The target is an FeS cluster biogenesis domain-containing protein. Its site is a face of beta strands bordered by loops, where acidic and small polar side chains surround a few hydrophobic ones.

Target sequence: MLEKLIGAQILTVSDDSIEVKLGDEIHTLEIISDGGGCCGYADFTTNLLYSENDFRNPIITNVVMDDGDDSRCDTSVVTFYGEAKSLVTIESEAGSASGYSYGAFVTLRCKALGIDEDLASW

Starting binder, an antibody Fv: VH: QVQLVQSGAEVKKPGSSVKVSCKASGYTFEVFKISWVRQAPGQGLEYLGYIIPINDETNYNDKFKGRVTITADKSTSTAYMELSSLRSEDTAVYYCARGYMRLRPTLFLVWGQGTMVTVSS VL: DVVMTQSPLSLPVTLGQPASISCRSSQSLLDSKGNNWLYWFQQRPGQSPRRLIYKASILDHGVPDRFSGSGSGTDFTLKISRVEAEDVGVYYCMQGIQLPYTFGQGTKLEIK

Predicted complex (target, then binder):
């Protein structure tokens, strides 16, 4: 799923979106969070790891997803790699104060590329 | 699976230095924070500082800032804590722990097994 | 530095009975988004600390639901609804709102 981003060129990075160029098309990856019902929460942080002034529109060479704890999907780090360095990370969490899950999530989405990846869910 | 494996116990003389290692596996080492915490025998936990390996960003507890150096080797996925000018009150178990670079909910979620450092004449 | 104060420091409890541990901070742990950056740790004899609760009230995965956390701002409580033999150990609160991170003194839970 996220492998579709390999070869894409990063154009802009904001708190909740990443604009990429893949071939001749420009796509927006959206990071969407929802706390779910009455008792859930979801949060994320997008970290830009290169200087846009010094590094022109780098190309994604790999995307890796690391869970915050083995075998759980309530936290994760997604890392976008470029040539010889990491470019962007998305750190995500979802949960519930009562331990009940009512659809809290963080999702990386790009409809045009068929990307709808759960980064965290409770 | 995420794992932090620390170096073995050490016995040191006052005035010397110790360097404890923390080898990480099961995750992308450079984009996570490694923190260090110590615990003197029969005492509570005391924060020393952290490193974020991708840019070598460090932060030190001012209590130890002149004596503590935290480093990382990305090629071996290993973090190090060096404490200099050792005194008997530095006798403690030293722990490394992993968290996310900036997102606080994972702070201190995964711990190493601890390294006993004994400082005696 | 934010000072974290726990009470009691020693807590003998009969098996199956509730236990309650108080933690107070010298400054508010509430951020501008409404999150309380208060953590609870359990340290069983001879082991590394294990995180139980973050954001004052949210249980980590694998933590039994007999554990609960509550409180806001400067006053926080960890509760165990029915103490089991495996709960023996030292419990620490910690603030994560500002550096340096600081821990309470610890509460030693023992079975009577």
């Amino acid at each position: 799923m996220l492998e579709k981003l390999i070869g894409a060129q990063i154009l802009t990075v904001s708190d909740d979106s990443i604009e990429v160029k893949l071939g001749d098309e420009i796509h927006t990856l959206e990071i969407i969070s929802d706390g779910g019902g009455c008792c859930g929460y979801a949060d994320f942080t997008t970290n830009l790891l290169y200087s846009e002034n010094d590094f022109r529109n780098p190309i994604i060479t790999n995307v890796v997803m690391d869970d915050g704890d083995d075998s759980r999907c309530d936290t994760s780090v997604v890392t976008f790699y470029g040539e010889a360095k990491s470019l962007v990370t998305i750190e995500s969490e979802a949960g519930s104060a009562s331990g009940y899950s009512y659809g809290a999530f963080v999702t990386l989405r790009c409809k045009a590329l068929g990307i709808d990846e759960d980064l965290a869910s409770w | 699976q995420v794992q932090l494996v620390q170096s073995g116990a050490e016995v040191k003389k006052p005035g010397s230095s110790v360097k404890v290692s923390c080898k990480a596996s099961g995750y992308t080492f450079e984009v996570f924070k490694i923190s260090w915490v110590r615990q003197a025998p029969g005492q509570g936990l005391e924060y020393l500082g952290y490193i974020i390996p991708i840019n070598d960003e460090t932060n030190y507890n001012d209590k130890f800032k002149g004596r503590v150096t935290i480093t990382a080797d990305k090629s071996t996925s290993t973090a190090y804590m060096e404490l200099s000018s050792l005194r008997s009150e530095d006798t403690a178990v030293y722990y490394c722990a992993r968290g996310y670079m900036r997102l606080r909910p994972t702070l201190f979620l995964v711990w190493g097994q601890g390294t006993m450092v004994t400082v005696s004449s | 530095d934010v000072v974290m104060t726990q009470s009691p420091l020693s807590l003998p409890v009969t098996l199956g009975q509730p236990a309650s541990i108080s933690c107070r901070s010298s400054q508010s742990l509430l951020d501008s988004k409404g999150n309380n950056w208060l953590y609870w740790f359990q340290q069983r004899p001879g082991q590394s600390p294990r995180r139980l609760i973050y954001k004052a009230s949210i249980l980590d995965h694998g933590v039994p639901d007999r554990f609960s956390g509550s409180g806001s701002g400067t006053d926080f409580t960890l509760k165990i609804s029915r103490v089991e033999a495996e709960d023996v150990g030292v419990y620490y609160c910690m603030q994560g709102i500002q550096l340096p991170y600081t821990f309470g003194q610890g509460t030693k839970l023992e079975i009577k």

Binder residues carry HC or LC, for heavy or light chain, and unprefixed residues belong to the target. Numbering is sequential along each chain. All structures and outcomes here come from computation, not from measurement. Each mutant is compared with the incumbent, the best design so far.

Does asparagine in place of LC Ile58, with lysine in place of LC His61, hurt binding?

Prediction: Yes, it hurts modelled binding badly. LC Ile58 rests against Tyr41 and Ala97, and LC His61 hydrogen-bonds to Arg72. The mutant cannot be placed reliably on the target. Lost hydrophobic contact or a positive charge near Arg72 could be responsible. The starting design stays.

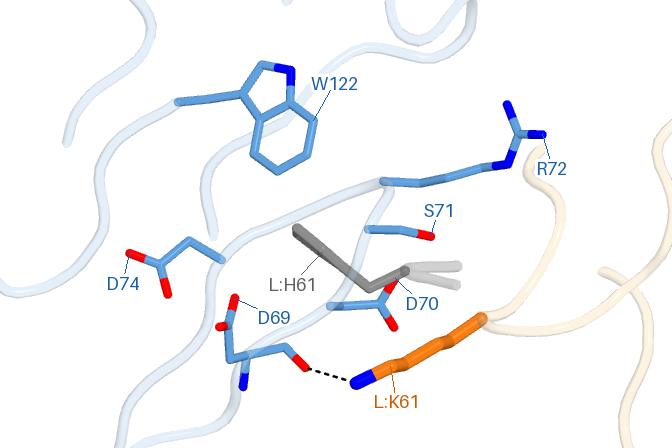
Lysine in place of LC His61 near Asp69, Asp70, Ser71 and Arg72, with the old side chain gray, the new one orange and target residues blue. Only one of the repeated predictions is pictured each time, with dashes for its possible hydrogen bonds; a bond that most other predictions lack is treated as absent in the text.

How would you rate tryptophan in place of HC Phe32?

Prediction: Neutral, most likely, so the swap is not kept. Phenylalanine lies against Asp66 and Val77, while tryptophan holds only Val77. Elsewhere, HC Tyr100 gains a hydrogen bond to the Ser92 backbone, but packing on Leu49 and Glu93 thins. The larger ring seems to bring no net benefit.

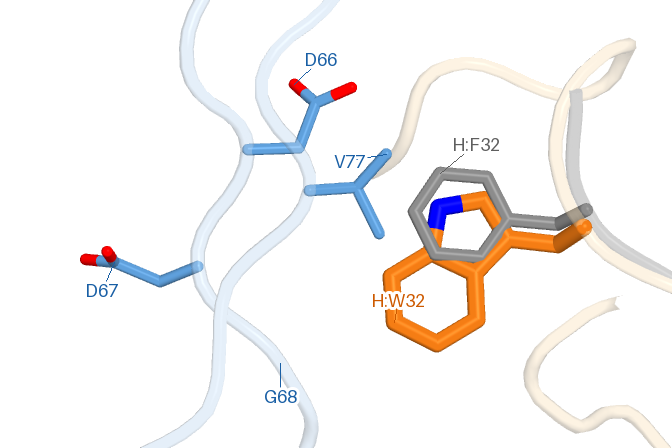
Tryptophan in place of HC Phe32, beside Asp66 and Val77.

Does asparagine in place of HC Tyr100, with serine in place of HC Pro105, improve binding?

Prediction: Yes, computed binding improves, and both swaps are carried forward. The tyrosine hydrogen-bonds to Thr75 and the Ser76 backbone and covers Thr75, Ser76, Val77 and Glu91; asparagine retains only the Glu91 contact. Serine, however, hydrogen-bonds to Glu93, which proline merely leans on. A hydroxyl suits a carboxylate, though either swap may supply the gain.

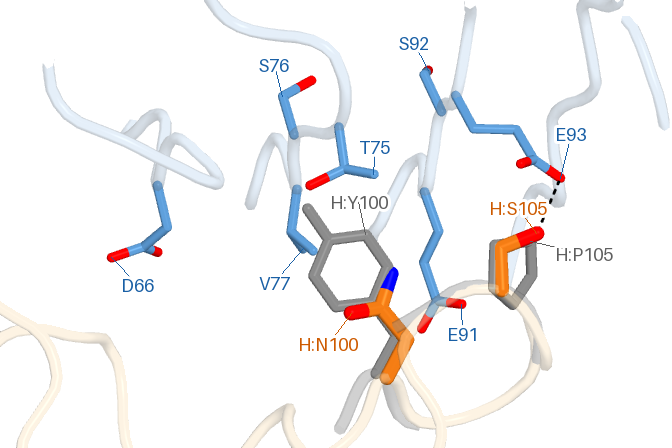
Asparagine in place of HC Tyr100 and serine in place of HC Pro105, with Thr75, Val77, Glu91 and Glu93.

Which direction does binding move with tryptophan in place of HC Thr28 and glutamine in place of HC Glu30?

Prediction: Steeply downward, and the incumbent stands. HC Thr28 hydrogen-bonds to Asp66 through both backbone and side chain, and HC Glu30 bonds to Ser86. No dependable structure emerges for the mutant. Tryptophan lacks the hydroxyl and glutamine the charge, so either may upset this polar patch.

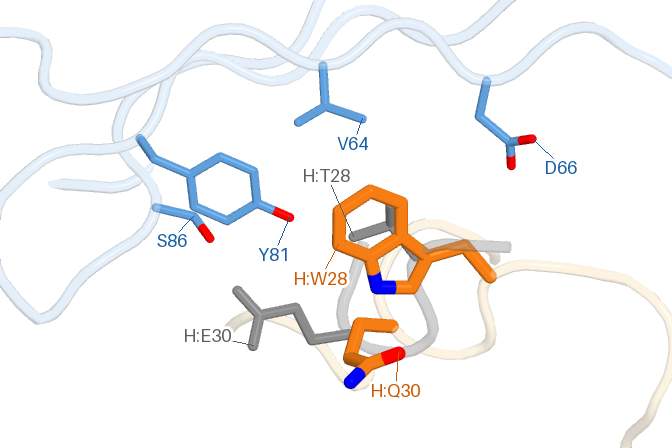
Tryptophan in place of HC Thr28 and glutamine in place of HC Glu30, near Val64, Asp66, Tyr81 and Ser86.

Does leucine in place of HC Ile54 hurt binding?

Prediction: Yes, expected binding falls sharply, and the swap is dropped. In the incumbent, isoleucine sits against Ser86; with leucine, the binder's placement becomes uncertain. The two are isomers, so the position of the branch may matter, but no new contacts are available to confirm it.

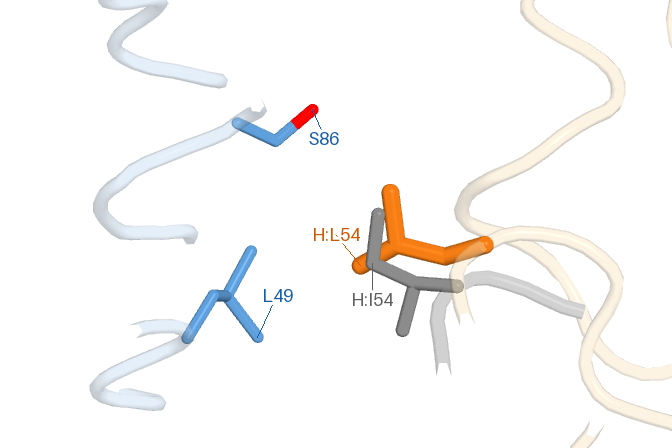
Leucine in place of HC Ile54, with Leu49 and Ser86.

How does threonine in place of HC Met101, with leucine in place of LC His61, rate as a modification?

Prediction: Most likely neutral, and neither swap is retained. Threonine gives up methionine's packing on Asn47 and Leu49, keeps the backbone hydrogen bond to Glu91 and adds a side-chain bond there. LC Leu61, like the histidine, only grazes the loop around Ser71. Other contacts shift: HC Glu30 trades Ser86 for Tyr81, HC Thr28 loses its backbone bond to Asp66, and HC Arg98 forms a salt bridge with Asp69. Gains and losses plausibly cancel.

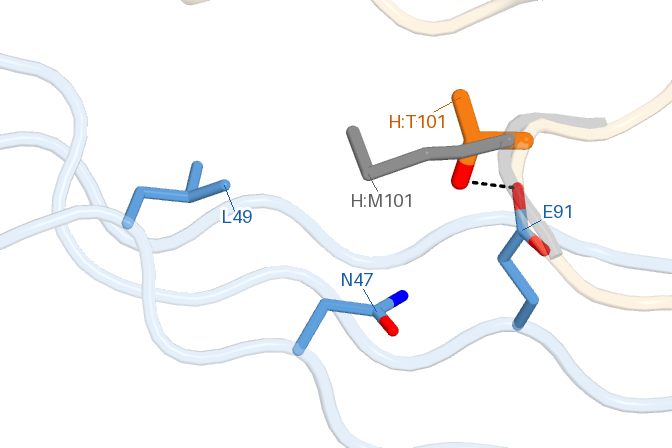
Threonine in place of HC Met101, with Asn47, Leu49 and Glu91.

Does phenylalanine in place of HC Tyr27 improve binding to the target?

Prediction: Yes, and this mutant becomes the incumbent. Either ring only brushes Asp66. HC Asn100 gains a hydrogen bond to Glu91 as HC Met101 loses its backbone bond there. Removing the hydroxyl may let the loop settle differently, but the contacts do not explain the gain.

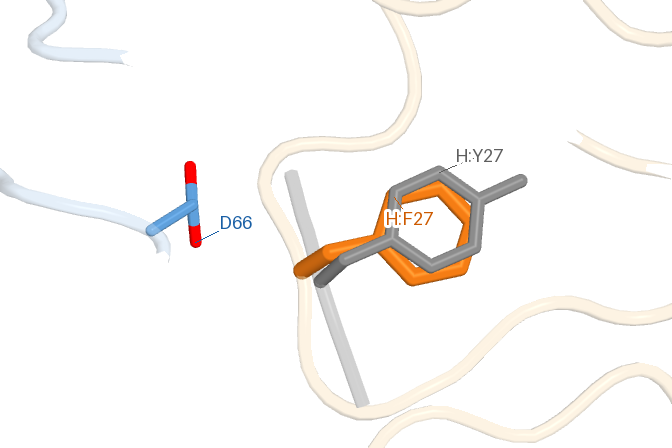
Phenylalanine in place of HC Tyr27, next to Asp66.

Which way does binding go with valine in place of LC Tyr54 and tyrosine in place of LC Ser57?

Prediction: Downward, so both are set aside. LC Tyr54, a framework residue, hydrogen-bonds to Tyr41, whereas valine makes no lasting contact. LC Tyr57 packs against Ala97, which serine hardly reaches, and HC Asn100 loses its bond to Glu91. The added packing apparently cannot repay the lost hydrogen bonds.

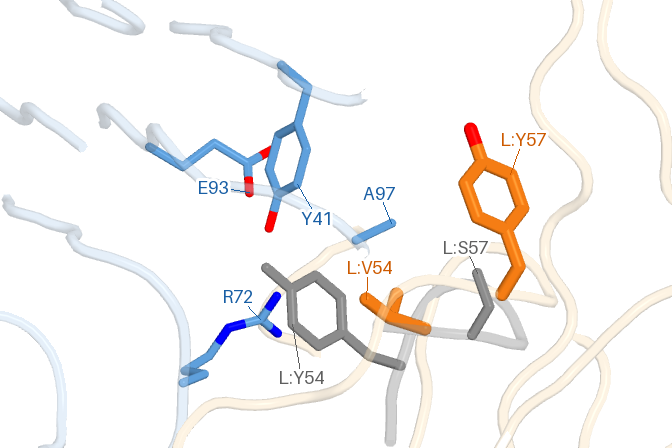
Valine in place of LC Tyr54 and tyrosine in place of LC Ser57, with Tyr41 and Ala97.

Does binding suffer with tyrosine in place of HC Phe27 and tyrosine in place of HC Met101?

Prediction: Yes, severely, and the incumbent holds. HC Tyr27 still just skims Asp66, but restoring it undoes a favorable swap. HC Tyr101 makes a backbone bond to Glu91 and loses the packing on Asn47 and Leu49. The threonine mutant loses that packing without net harm, so the ring's bulk may be the added problem.

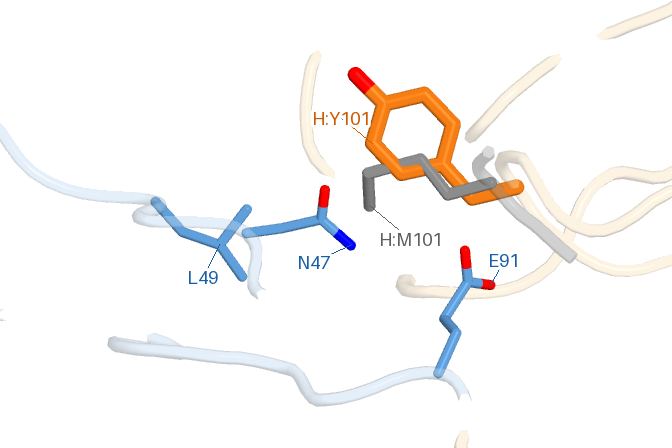
Tyrosine in place of HC Met101, near Asn47, Leu49 and Glu91.

What rating would you give valine in place of HC Ile54, with serine in place of LC His61?

Prediction: Beneficial, most likely, and both swaps join the incumbent. Valine preserves the contact that isoleucine now makes with Leu49. Both branch at the beta carbon, unlike leucine, which may be the shape this position needs. Serine settles against Asp70, where histidine only brushes Asp70 and Arg72. The credit cannot be divided.

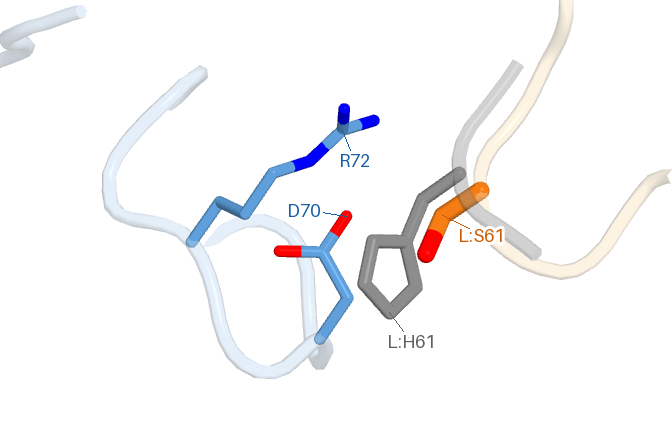
Serine in place of LC His61, beside Asp70 and Arg72.

Is binding improved by asparagine in place of HC Glu30 and lysine in place of HC Met101?

Prediction: No, modelled binding is far worse, and neither is kept. Glutamate hydrogen-bonds to Ser86 and methionine lies on Asn47 and Leu49, but the mutant has no trustworthy bound arrangement. Asparagine may be too short, and lysine's charge may sit poorly beside Leu49.

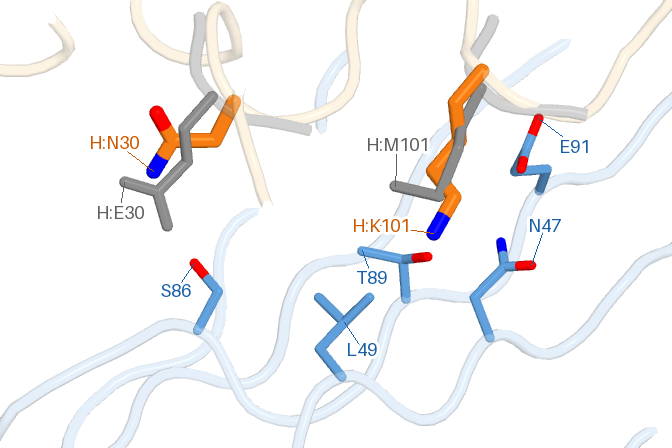
Lysine in place of HC Met101 and asparagine in place of HC Glu30, overlaid on the incumbent's pose near Asn47, Leu49 and Ser86.

Where does binding move with asparagine in place of HC Thr28 and aspartate in place of HC Glu30?

Prediction: Far downward, leaving the incumbent unchanged. Asparagine bonds to Tyr81 instead of Asp66. Aspartate loses the Ser86 bond and finds no stable partner, and HC Asn100 loses its bond to Glu91. Since aspartate keeps the charge, reach may matter here, although the swaps are not tested apart.

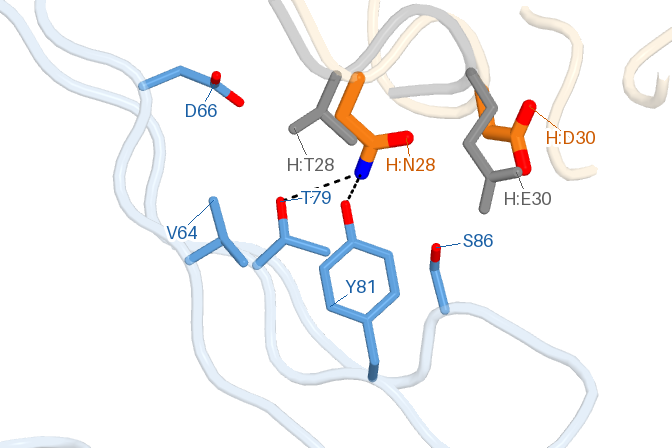
Asparagine in place of HC Thr28 and aspartate in place of HC Glu30, with Asp66, Tyr81 and Ser86.

Does arginine in place of HC Phe27, with aspartate in place of LC Ser57, hurt binding?

Prediction: Yes, greatly, and both are discarded. The old residues make only glancing contact, with Asp66 and Ala97 respectively, and the mutant's position on the target is unresolved. The contacts leave the drop unexplained; perhaps the ring supports its own loop.

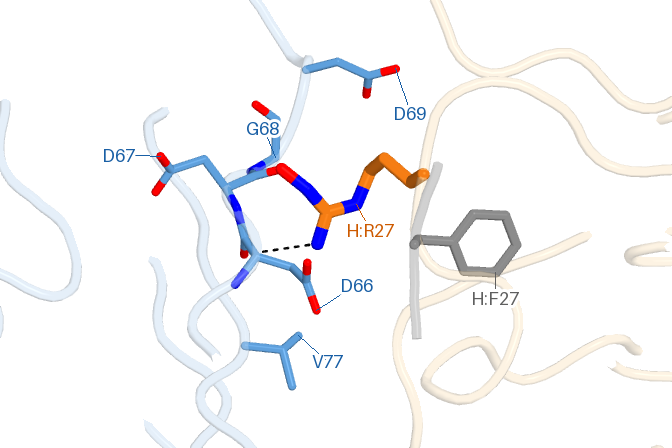
Arginine in place of HC Phe27, near Asp66, Asp67, Asp69 and Val77.

How would you judge methionine in place of HC Asn100, with tyrosine in place of LC Ile58?

Prediction: Most likely beneficial, and both are carried forward. Methionine gives up asparagine's hydrogen bond to Glu91 but spreads over Thr75, Val77 and Glu91. Tyrosine keeps isoleucine's contacts with Tyr41 and Ala97 and adds Ser96. HC Leu103 also reaches Thr45, and LC Tyr54 reaches Cys73. Broader packing probably explains the pair's gain.

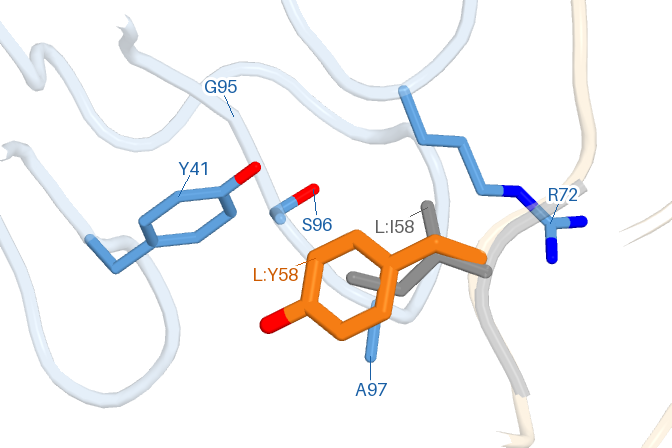
Tyrosine in place of LC Ile58, with Tyr41, Ser96 and Ala97.

Does arginine in place of HC Met101 improve binding?

Prediction: No, it makes computed binding much worse, so methionine stays. Both residues make a backbone bond to Glu91, but arginine loses Asn47 and Leu49. New contacts with Asp69, from HC Arg98 and HC Leu109, do not compensate. Even on an acidic target, a long cation seems ill suited to this partly hydrophobic spot.

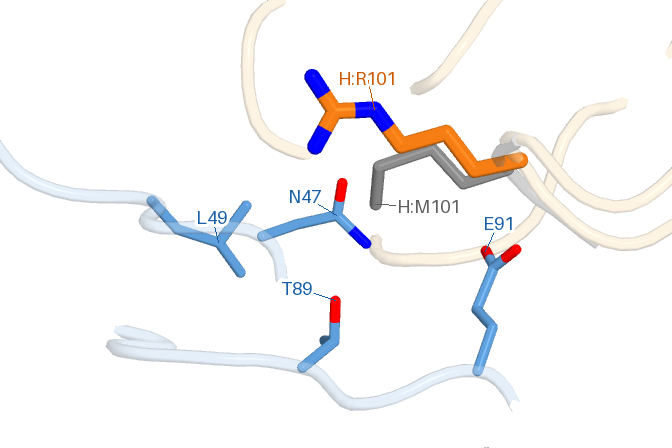
Arginine in place of HC Met101, with Asn47, Leu49, Thr89 and Glu91.

Which direction does binding take with asparagine in place of HC Met101 and tyrosine in place of HC Ser105?

Prediction: Downward, and neither is adopted. Asparagine retains the backbone bond to Glu91 but leaves Asn47 and Leu49, without the side-chain bond that threonine offers. Tyrosine abandons Glu93, hydrogen-bonds to Asp70 and lies against Asp70, Cys73 and Thr75. The new contacts seem worth less than those they replace.

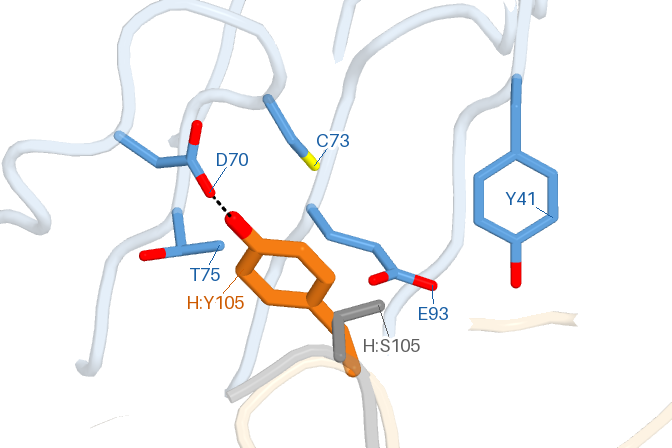
Tyrosine in place of HC Ser105, among Asp70, Cys73, Thr75 and Glu93.

The best design overall differs from the start by HC Phe27, HC Val54, HC Met100, HC Ser105, LC Tyr58 and LC Ser61. It is predicted to bind far better, with a confidently modelled interface.

Its sequence: VH: QVQLVQSGAEVKKPGSSVKVSCKASGFTFEVFKISWVRQAPGQGLEYLGYIIPVNDETNYNDKFKGRVTITADKSTSTAYMELSSLRSEDTAVYYCARGMMRLRSTLFLVWGQGTMVTVSS VL: DVVMTQSPLSLPVTLGQPASISCRSSQSLLDSKGNNWLYWFQQRPGQSPRRLIYKASYLDSGVPDRFSGSGSGTDFTLKISRVEAEDVGVYYCMQGIQLPYTFGQGTKLEIK

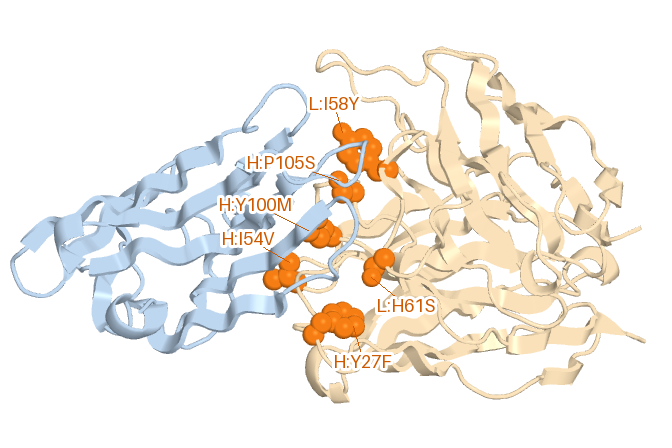
The whole final complex, with the target pale blue, the binder pale orange and side chains that differ from the start as orange spheres.

So what does this target want? At the center, the predictions favor a third heavy-chain loop whose backbone, from HC Met101 to HC Leu103, hydrogen-bonds to Glu91. Flexible hydrophobic side chains cover the strands around it: HC Met100 on Thr75 and Val77, HC Met101 on Asn47 and Leu49, and HC Leu103 on Asp43 through Thr45. HC Ser105 offers a small hydroxyl to Glu93.

On one flank, they favor HC Thr28 bonding to Asp66, HC Glu30 reaching Ser86, phenylalanine at HC 27, an aromatic ring at HC 32 and a beta-branched side chain at HC 54. On the other, they favor LC Tyr54 and LC Tyr58 around Tyr41, with the small LC Ser61 beside Asp70.

They most clearly disfavor leucine at HC 54 and arginine at HC 101, each tested alone. Paired swaps also caution against lysine or tyrosine at HC 101, replacing HC Thr28 and HC Glu30, and stripping contacts from Tyr41. Here, shape and reach appear to be better guides than opposite charge or added bulk alone.